# Side-chain replacements in a minibinder against a bacterial cell division inhibitor

How does a small helical protein cover a greasy surface bordered by lysine, arginine and histidine? It must bury nonpolar side chains without stranding polar groups away from water. This is the problem posed by our target, a cell division inhibitor from Acidobacteriaceae, or possibly one domain of it.

Target sequence: MPRHDHILRHSTTIAAPIDRCFLLSTHIDTVRQTLALTPVAGRTSGHVAMGDRVTWRGWKFLLPQVHHTLITGYCYPTFFQDTQERGRFARFQHDHHLTETPSGTLLEDEVRFALPFGPLGRLVARLILIPHIRKLLRQRFALLKRLAESDAWRDVLTPP

Starting binder, 64 residues in three helices: DAELIRKIFRALLRVARELEDDDDDGDDDEEAIEREVRDIVEWAMAFADPEDLEDFYRKLKALQ

Modelled complex:
Amino acid sequence: MPRHDHILRHSTTIAAPIDRCFLLSTHIDTVRQTLALTPVAGRTSGHVAMGDRVTWRGWKFLLPQVHHTLITGYCYPTFFQDTQERGRFARFQHDHHLTETPSGTLLEDEVRFALPFGPLGRLVARLILIPHIRKLLRQRFALLKRLAESDAWRDVLTPP
Amino acid sequence: DAELIRKIFRALLRVARELEDDDDDGDDDEEAIEREVRDIVEWAMAFADPEDLEDFYRKLKALQ
């Protein structure tokens, strides 16, 4: 029988070429800005690609947070997937789809996750985690749109 | 905020006891339930902002 994974979907349109949107979406600096975590091991700068690992570290309420991600799918410029290799979720998978449109690019994200705590975990996910992840997705898309539709993308994608 | 965390712990523990599988003979399960609740609270502390935790507490209280 299928398990009760939580699924969130979010989409936006960006008035920019698909290649620019993809490069911004896979850039470590963009992820850092939306997660408020620091990449400390693995791919810590530049763009992620198939098989890359990133260890993210930060603090909430003076507690250390560590999250280990792995890029498990990658098809430039239309798709990439990051999963939790090790961390606080029982399962975590984030699919990123990009599609060319007449006016730019459609971004469609799907986050699928489960907590390890059984029925209590499912309740906790509904009450705090789903709203939190939805907020992070909105913030990510707002940042990507802002960067891609202005000249700011040059600061991100151009080496110093 | 330690006080908010303790409030969340107590509220979540009450919810967890109401949600336990209905054998209701789980004296042996009380320690496991408390451990699970503690793990979830620590998880929430590591993940959520203070405003998210206040909202979480409010939602837990509404279940009671």

All structures and binding effects here are predicted by computation, not measured. Each mutant is made from, and compared with, the best design so far, called the current lead.

## Asp23Asn

Binder Asp23 lies in a loop with no steady target contact. The predicted outcome of Asp23Asn is no real change in binding. Asparagine also finds no partner, so the charge here probably matters little. The starting binder remains the lead.

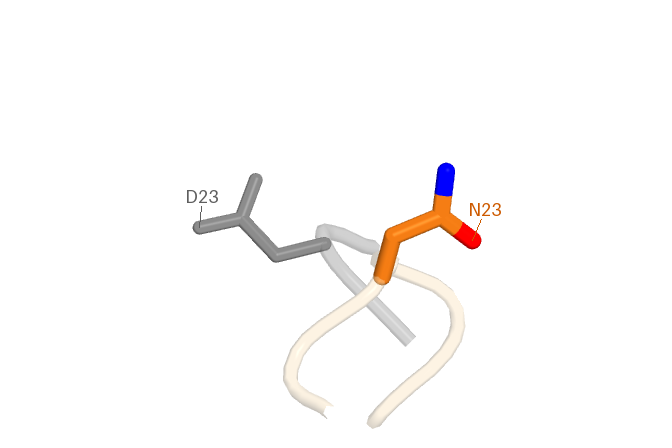
Asp23Asn, with the old binder overlaid on the new pose and no target residue near enough to draw; close-ups show old side chains gray, new ones orange and target residues blue. Each close-up shows one of several predicted models, with close polar atoms joined by dashes; the text goes by what most predictions agree on, which may be fewer bonds.

## Phe56Tyr

Phe56, in binder helix 3, rests against target Val124, Leu127 and Ile128. After Phe56Tyr, the binder is expected to bind as before. Tyrosine keeps only Ile128, while binder Ile5 and Ala48 reach target Phe61. Gains and losses across the interface may cancel, and the lead stands.

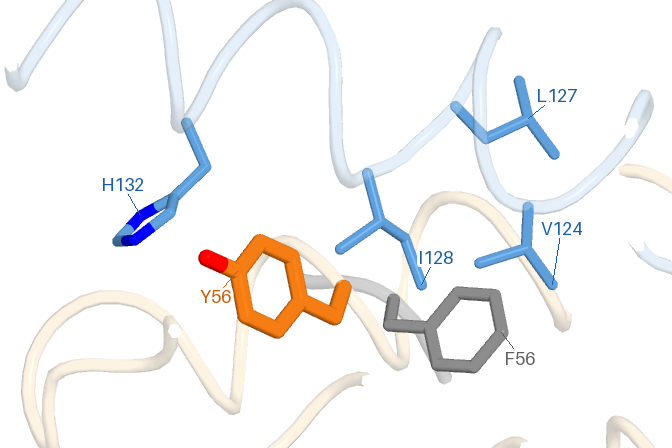
Phe56Tyr beside target Val124, Leu127, Ile128 and His132.

## Ala48Thr

Ala48, in the loop between binder helices 2 and 3, touches target Ile128. Ala48Thr yields a predicted tighter binder and becomes the lead. Threonine keeps Ile128, while binder Phe47 loses a backbone hydrogen bond to target Lys60. These contacts do not explain the gain.

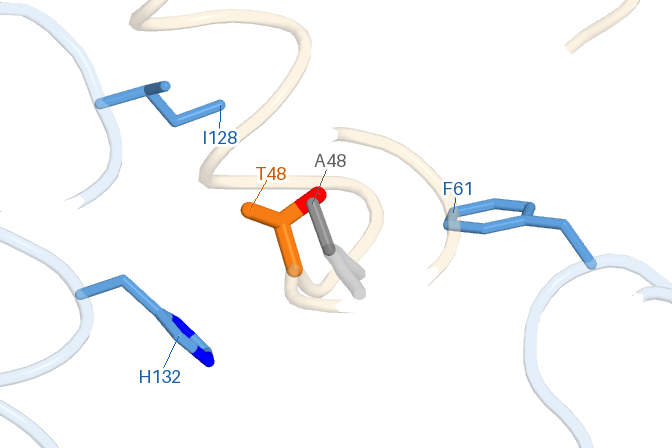
Ala48Thr beside target Phe61, Ile128 and His132.

## Glu36Ser, Asp39Val and Asp52Glu

In binder helix 2, Glu36 grazes target Phe117, Gly118 and Leu120, and Asp39 lies against Phe117. In helix 3, Asp52 hydrogen-bonds to target His132 and forms a salt bridge with Lys135.

This mutant is a stronger predicted binder, and all three replacements are carried forward. Ser36 and Val39 both meet Phe117, while Glu52 keeps its polar links and adds packing against His132. Clearing two charges from beside an aromatic ring plausibly helps, as might the longer acid, but their effects cannot be separated.

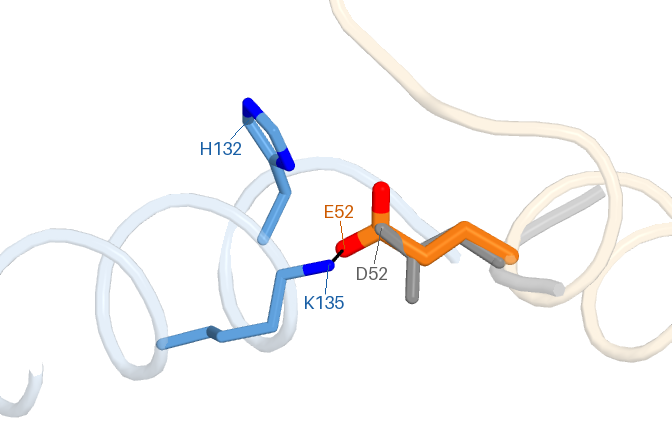
Asp52Glu beside target His132 and Lys135.

## Phe56Tyr in the current lead

Phe56 still contacts target Val124, Leu127 and Ile128. This time, Phe56Tyr seems to hurt predicted binding severely and is discarded. No reliable bound arrangement emerges. Perhaps the earlier binder could shift to accommodate the hydroxyl and this one cannot. Tolerance of a replacement can depend on the surrounding sequence.

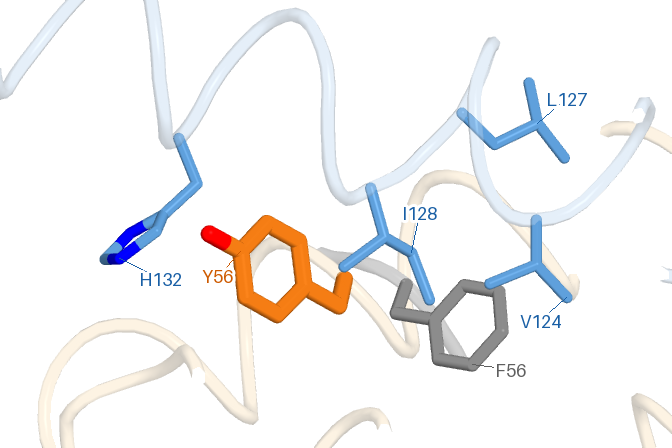
Phe56Tyr with target Val124, Leu127, Ile128 and His132.

## Asp49Leu

Binder loop residue Asp49 forms a salt bridge with target Lys135. Versus the current lead, Asp49Leu is predicted to be the weaker binder, so aspartate stays. Leucine only brushes target Phe61 and Lys135. Binder Glu51 picks up the salt bridge, apparently without making good the loss.

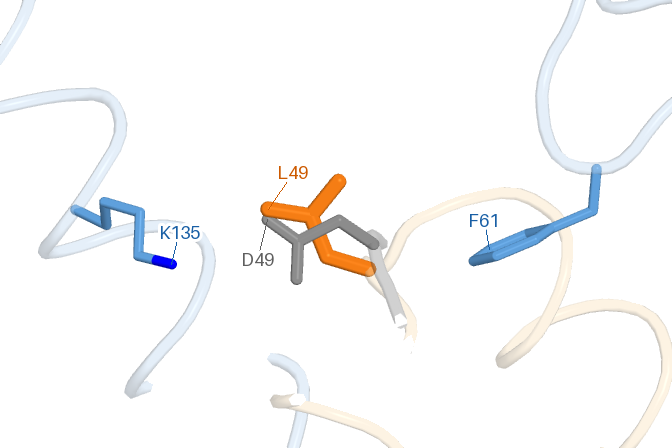
Asp49Leu beside target Phe61 and Lys135.

## Ser36Phe, Ala44Glu and Ala46Pro

Along binder helix 2, Ser36 touches target Phe117, Ala44 grazes Ile128, and Ala46 meets Gln65. The predicted outcome is a large loss of binding, and the mutant is dropped. Its placement on the target is uncertain. Added bulk, a charge beside isoleucine, or a proline disturbing the helix could each be responsible.

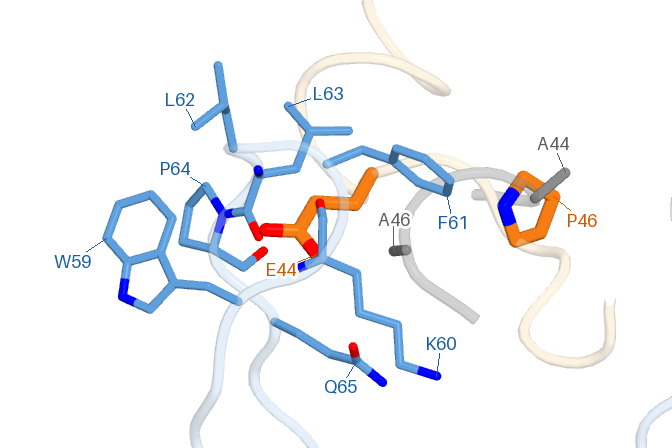
Ala46Pro and Ala44Glu, overlaid on the earlier design's pose, with target residues Trp59 through Gln65.

## Trp43Phe, Thr48Ala and Glu52Asp

Trp43, in binder helix 2, lies against target Arg88, Phe89, Leu115 and Leu129. Thr48 contacts target Ile128 and His132, and Glu52 engages His132 and Lys135.

After these replacements, the binder is predicted to bind more loosely, so none is kept. Phe43 retains all four partners, but Ala48 makes only glancing contacts and Asp52 stops packing against His132. Thinner coverage of that histidine may contribute, though no single cause is isolated.

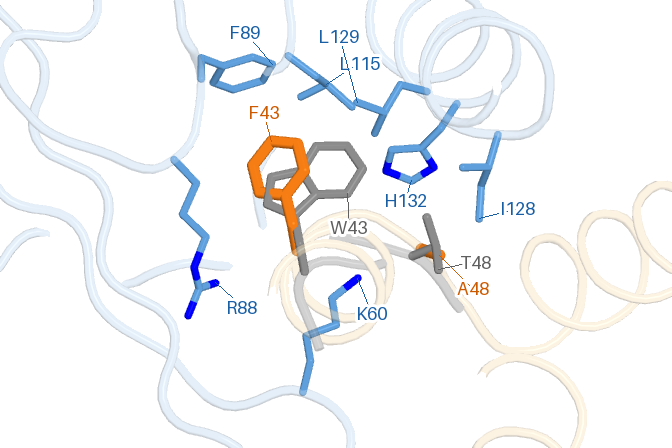
Trp43Phe and Thr48Ala among target Lys60, Arg88, Phe89, Leu115, Ile128, Leu129 and His132.

## Val39Pro

Val39, within binder helix 2, leans on target Phe117. Val39Pro yields a predicted looser binder and is set aside. Proline still touches the ring, but binder Ser36 no longer does. Lacking a backbone NH, proline probably distorts this stretch of helix.

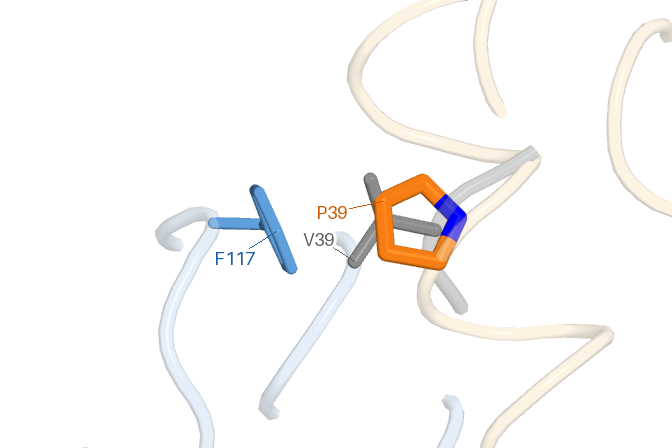
Val39Pro beside target Phe117.

## Ile40Leu

Ile40, in binder helix 2, contacts target Phe117, Leu120 and Val124. The Ile40Leu mutant is a stronger predicted binder and takes the lead. Leucine keeps those partners and adds target Leu115 and Gly121. The two side chains are isomers, so branching farther from the backbone likely gives a better fit at the same size.

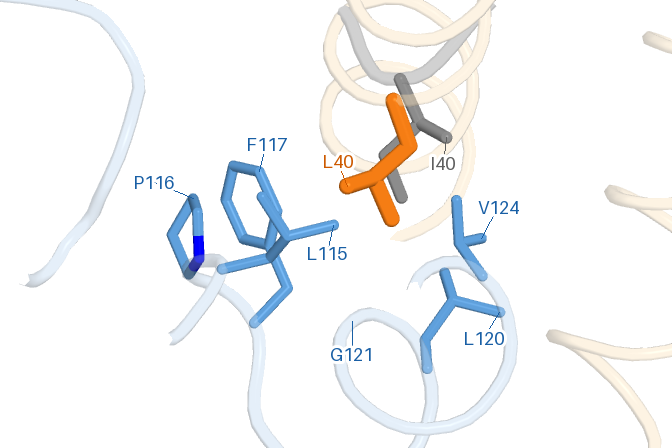
Ile40Leu among target Leu115, Pro116, Phe117, Leu120, Gly121 and Val124.

## Lys59Gly

Lys59, in binder helix 3, lies along target Leu127 and hydrogen-bonds to its backbone. Lys59Gly seems to hurt predicted binding, so lysine stays. Glycine hardly reaches Leu127. Losing both the hydrocarbon stem and the amino group is a likely cause, and glycine may also loosen the helix.

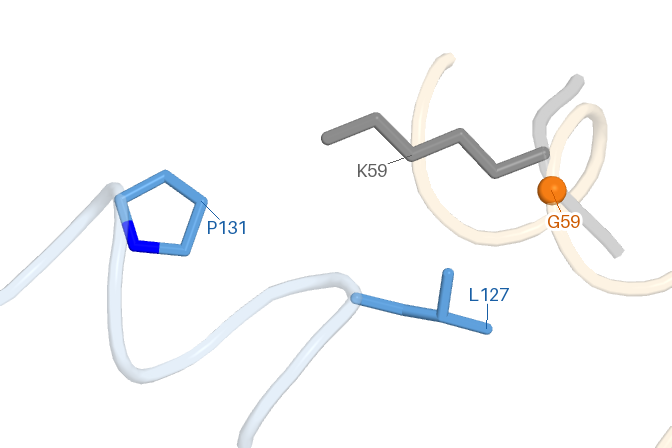
Lys59Gly beside target Leu127 and Pro131.

## Glu52Leu

Binder Glu52 packs against and hydrogen-bonds to target His132, and pairs with Lys135. Versus the current lead, Glu52Leu is expected to be the weaker binder and is not kept. Leucine touches target Ile128 and His132 but forms neither polar link, and binder Pro50 loses target Phe61. Nonpolar contact seems a poor substitute for the carboxylate.

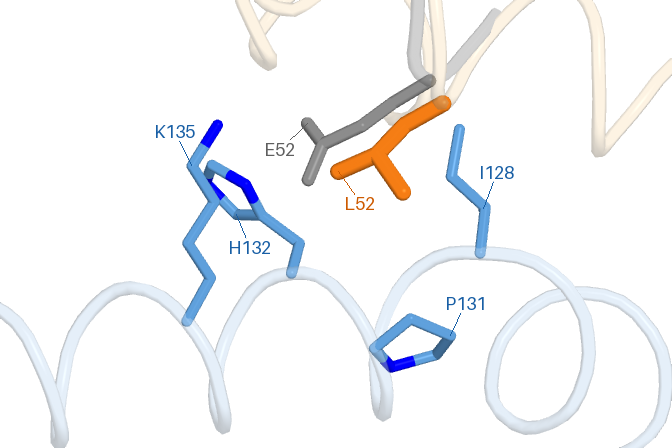
Glu52Leu beside target Ile128, Pro131, His132 and Lys135.

## Trp43Ile

Binder Trp43 spans target Arg88, Phe89, Leu115 and Leu129. The predicted outcome of Trp43Ile is a gain in binding, making it the new lead. Isoleucine keeps only Arg88 and Leu115, so added contact is not the reason. A compact aliphatic side chain may let the helix seat more comfortably.

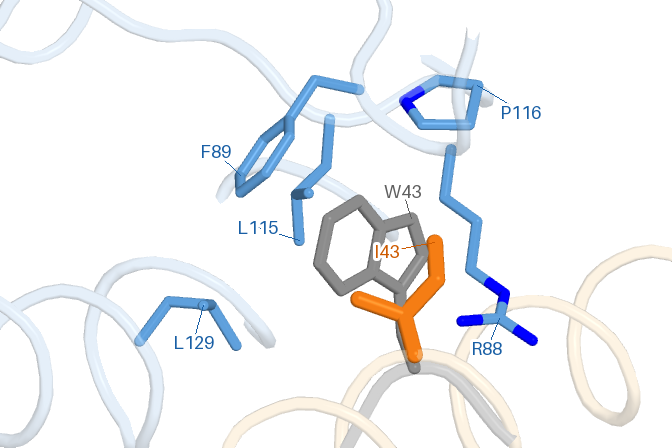
Trp43Ile among target Arg88, Phe89, Leu115, Pro116 and Leu129.

## Leu40Trp

Binder Leu40 sits among target Leu115, Phe117, Leu120, Gly121 and Val124. After Leu40Trp, the binder is predicted to bind far more loosely, and leucine stays. Tryptophan adds target Pro116, but binder Ser36 loses Phe117 and Ile43 loses both its partners. The large ring probably props the helix away from the surface.

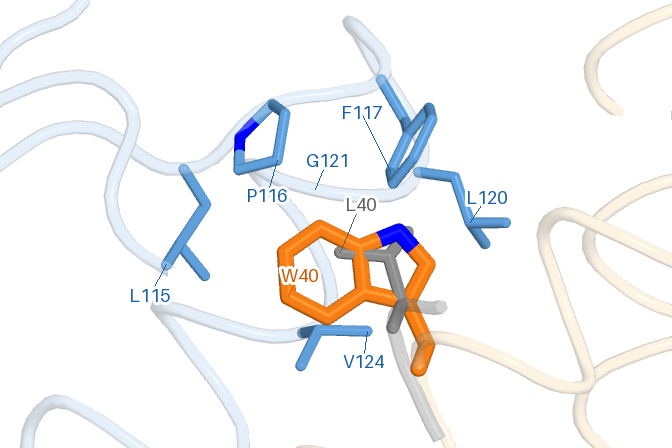
Leu40Trp among target Leu115, Pro116, Phe117, Leu120, Gly121 and Val124.

## Glu20Tyr, Phe47Glu and Glu51Asp

Binder Glu20 in helix 1 and Glu51 in helix 3 have no steady target partners. Phe47, ending helix 2, contacts target His67, Arg88, Phe89 and Leu129, and its backbone hydrogen-bonds to His132.

Together, these replacements yield a predicted tighter binder and enter the lead. Glu47 keeps Phe89 and the backbone bond, while adding a hydrogen bond to His67 and a salt bridge with Arg88. Binder Asp49 also pairs with target Lys60. Tyr20 only skims target Phe117, Pro119 and Leu120, and Asp51 remains free. Charge pairing at 47 is a plausible explanation, but it is not tested alone.

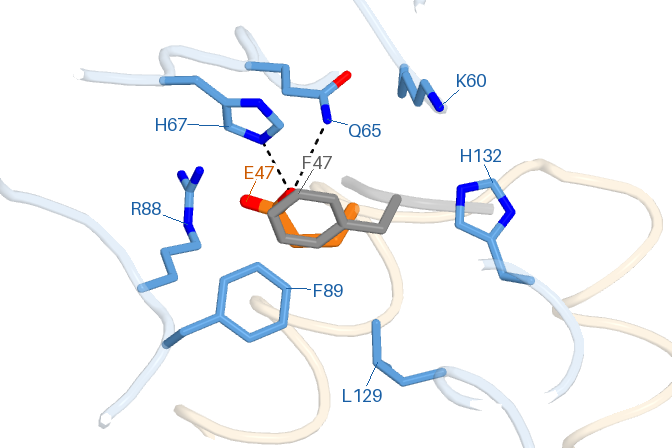
Phe47Glu among target Lys60, Gln65, His67, Arg88, Phe89, Leu129 and His132.

## Thr48Ser

Binder Thr48 now touches target Ile128, Leu129 and His132. The Thr48Ser mutant is predicted to be an equally effective binder, so the lead is unchanged. Serine keeps Ile128 and gains a backbone hydrogen bond to target Lys60, while binder Ala46 and Glu47 each lose a hydrogen bond. Threonine's methyl group appears dispensable.

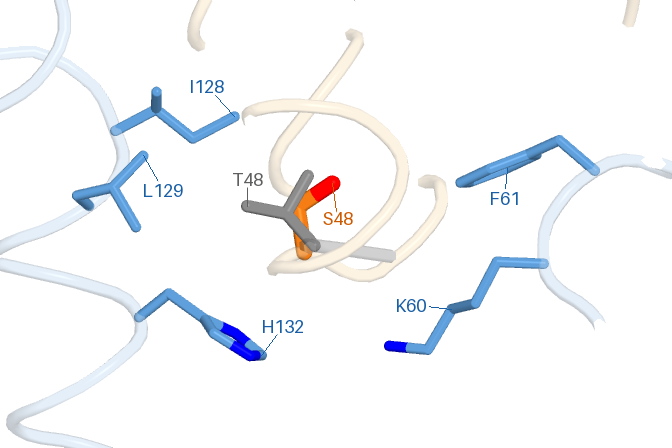
Thr48Ser among target Lys60, Phe61, Ile128, Leu129 and His132.

## Leu12Glu

Leu12, in binder helix 1, rests on target Leu120 and Val124. Leu12Glu seems to hurt predicted binding greatly and is rejected. The complex has no dependable modelled arrangement. Burying a carboxylate against two hydrocarbon side chains would strip away its water and offer no partner in return.

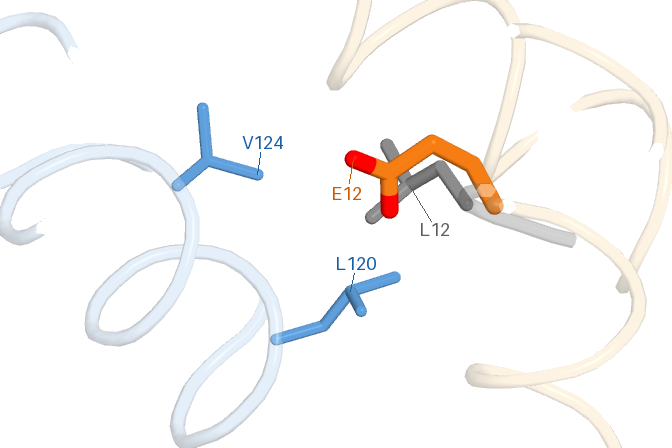
Leu12Glu, overlaid on the earlier design's pose, beside target Leu120 and Val124.

## Ser36Ala, Val39Ile and Glu47Asp

Binder Ser36 and Val39 touch target Phe117, while Glu47 engages His67, Arg88, Phe89 and His132. Versus the current lead, this mutant is predicted to be the weaker binder and is dropped. Ala36 and Ile39 both keep Phe117, but Asp47 retains only the backbone bond to His132. Aspartate may be too short for the other partners, although the accompanying replacements could contribute.

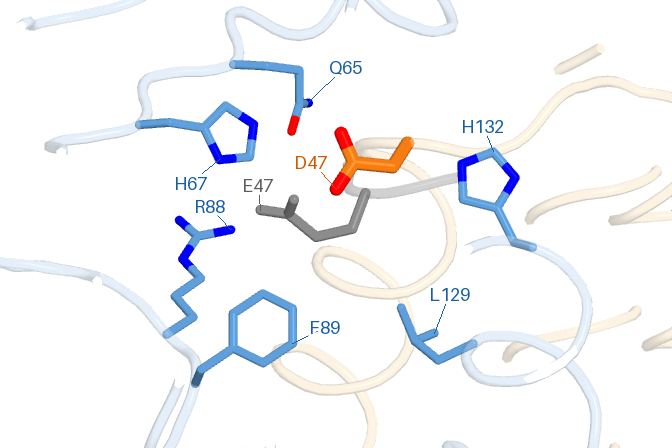
Glu47Asp among target Gln65, His67, Arg88, Phe89, Leu129 and His132.

## Pro50Glu

Pro50 opens binder helix 3 and touches target Phe61. The predicted outcome of Pro50Glu is no real change in binding, so the lead stands. Glutamate also lies against Phe61, suggesting that this contact does not require proline's ring.

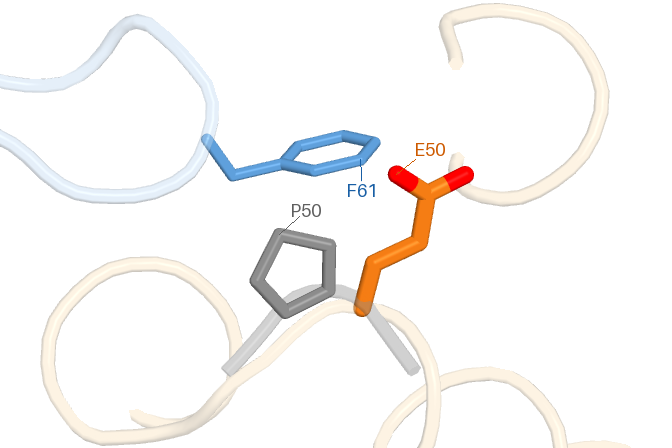
Pro50Glu beside target Phe61.

## What this target wants from a binder

The best design carries Glu20Tyr, Glu36Ser, Asp39Val, Ile40Leu, Trp43Ile, Phe47Glu, Ala48Thr, Glu51Asp and Asp52Glu. It is predicted to bind far better than the starting binder, with a confidently modelled interface.

Final sequence: DAELIRKIFRALLRVARELYDDDDDGDDDEEAIERSVRVLVEIAMAETDPDELEDFYRKLKALQ

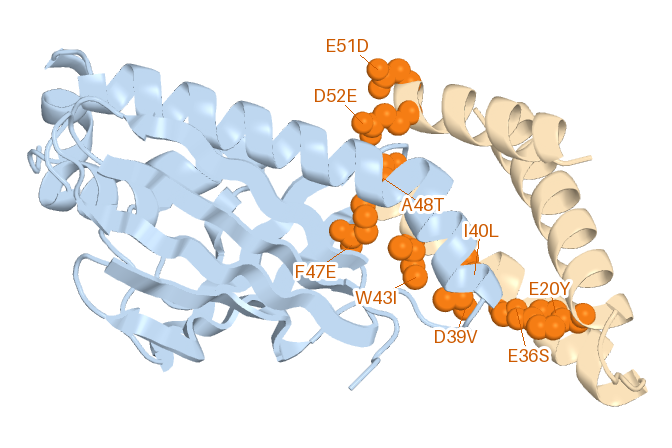
The final complex, with the target pale blue, the binder pale orange and side chains that differ from the start as orange spheres.

Across the target's nonpolar stretch from Leu115 to Ile128, the predictions favor well-fitted hydrophobic side chains: binder Leu12, Leu40, Ile43 and Phe56. They also lean toward uncharged residues at 36 and 39, beside target Phe117, though those charges are removed only as part of a group of replacements.

At the border, they favor acids that reach their partners: binder Glu47 for target His67 and Arg88, Asp49 for Lys60 and Lys135, and Glu52 for His132 and Lys135. Threonine or serine suits binder position 48, and Lys59 supplies both packing and a hydrogen bond at target Leu127.

The predictions argue against charge at binder position 12, great bulk at 40, proline within helix 2, leucine at 49 or 52, glycine at 59 and, in the improved binder, tyrosine at 56. Shape and chemical match appear to matter more than how much of the target a side chain touches.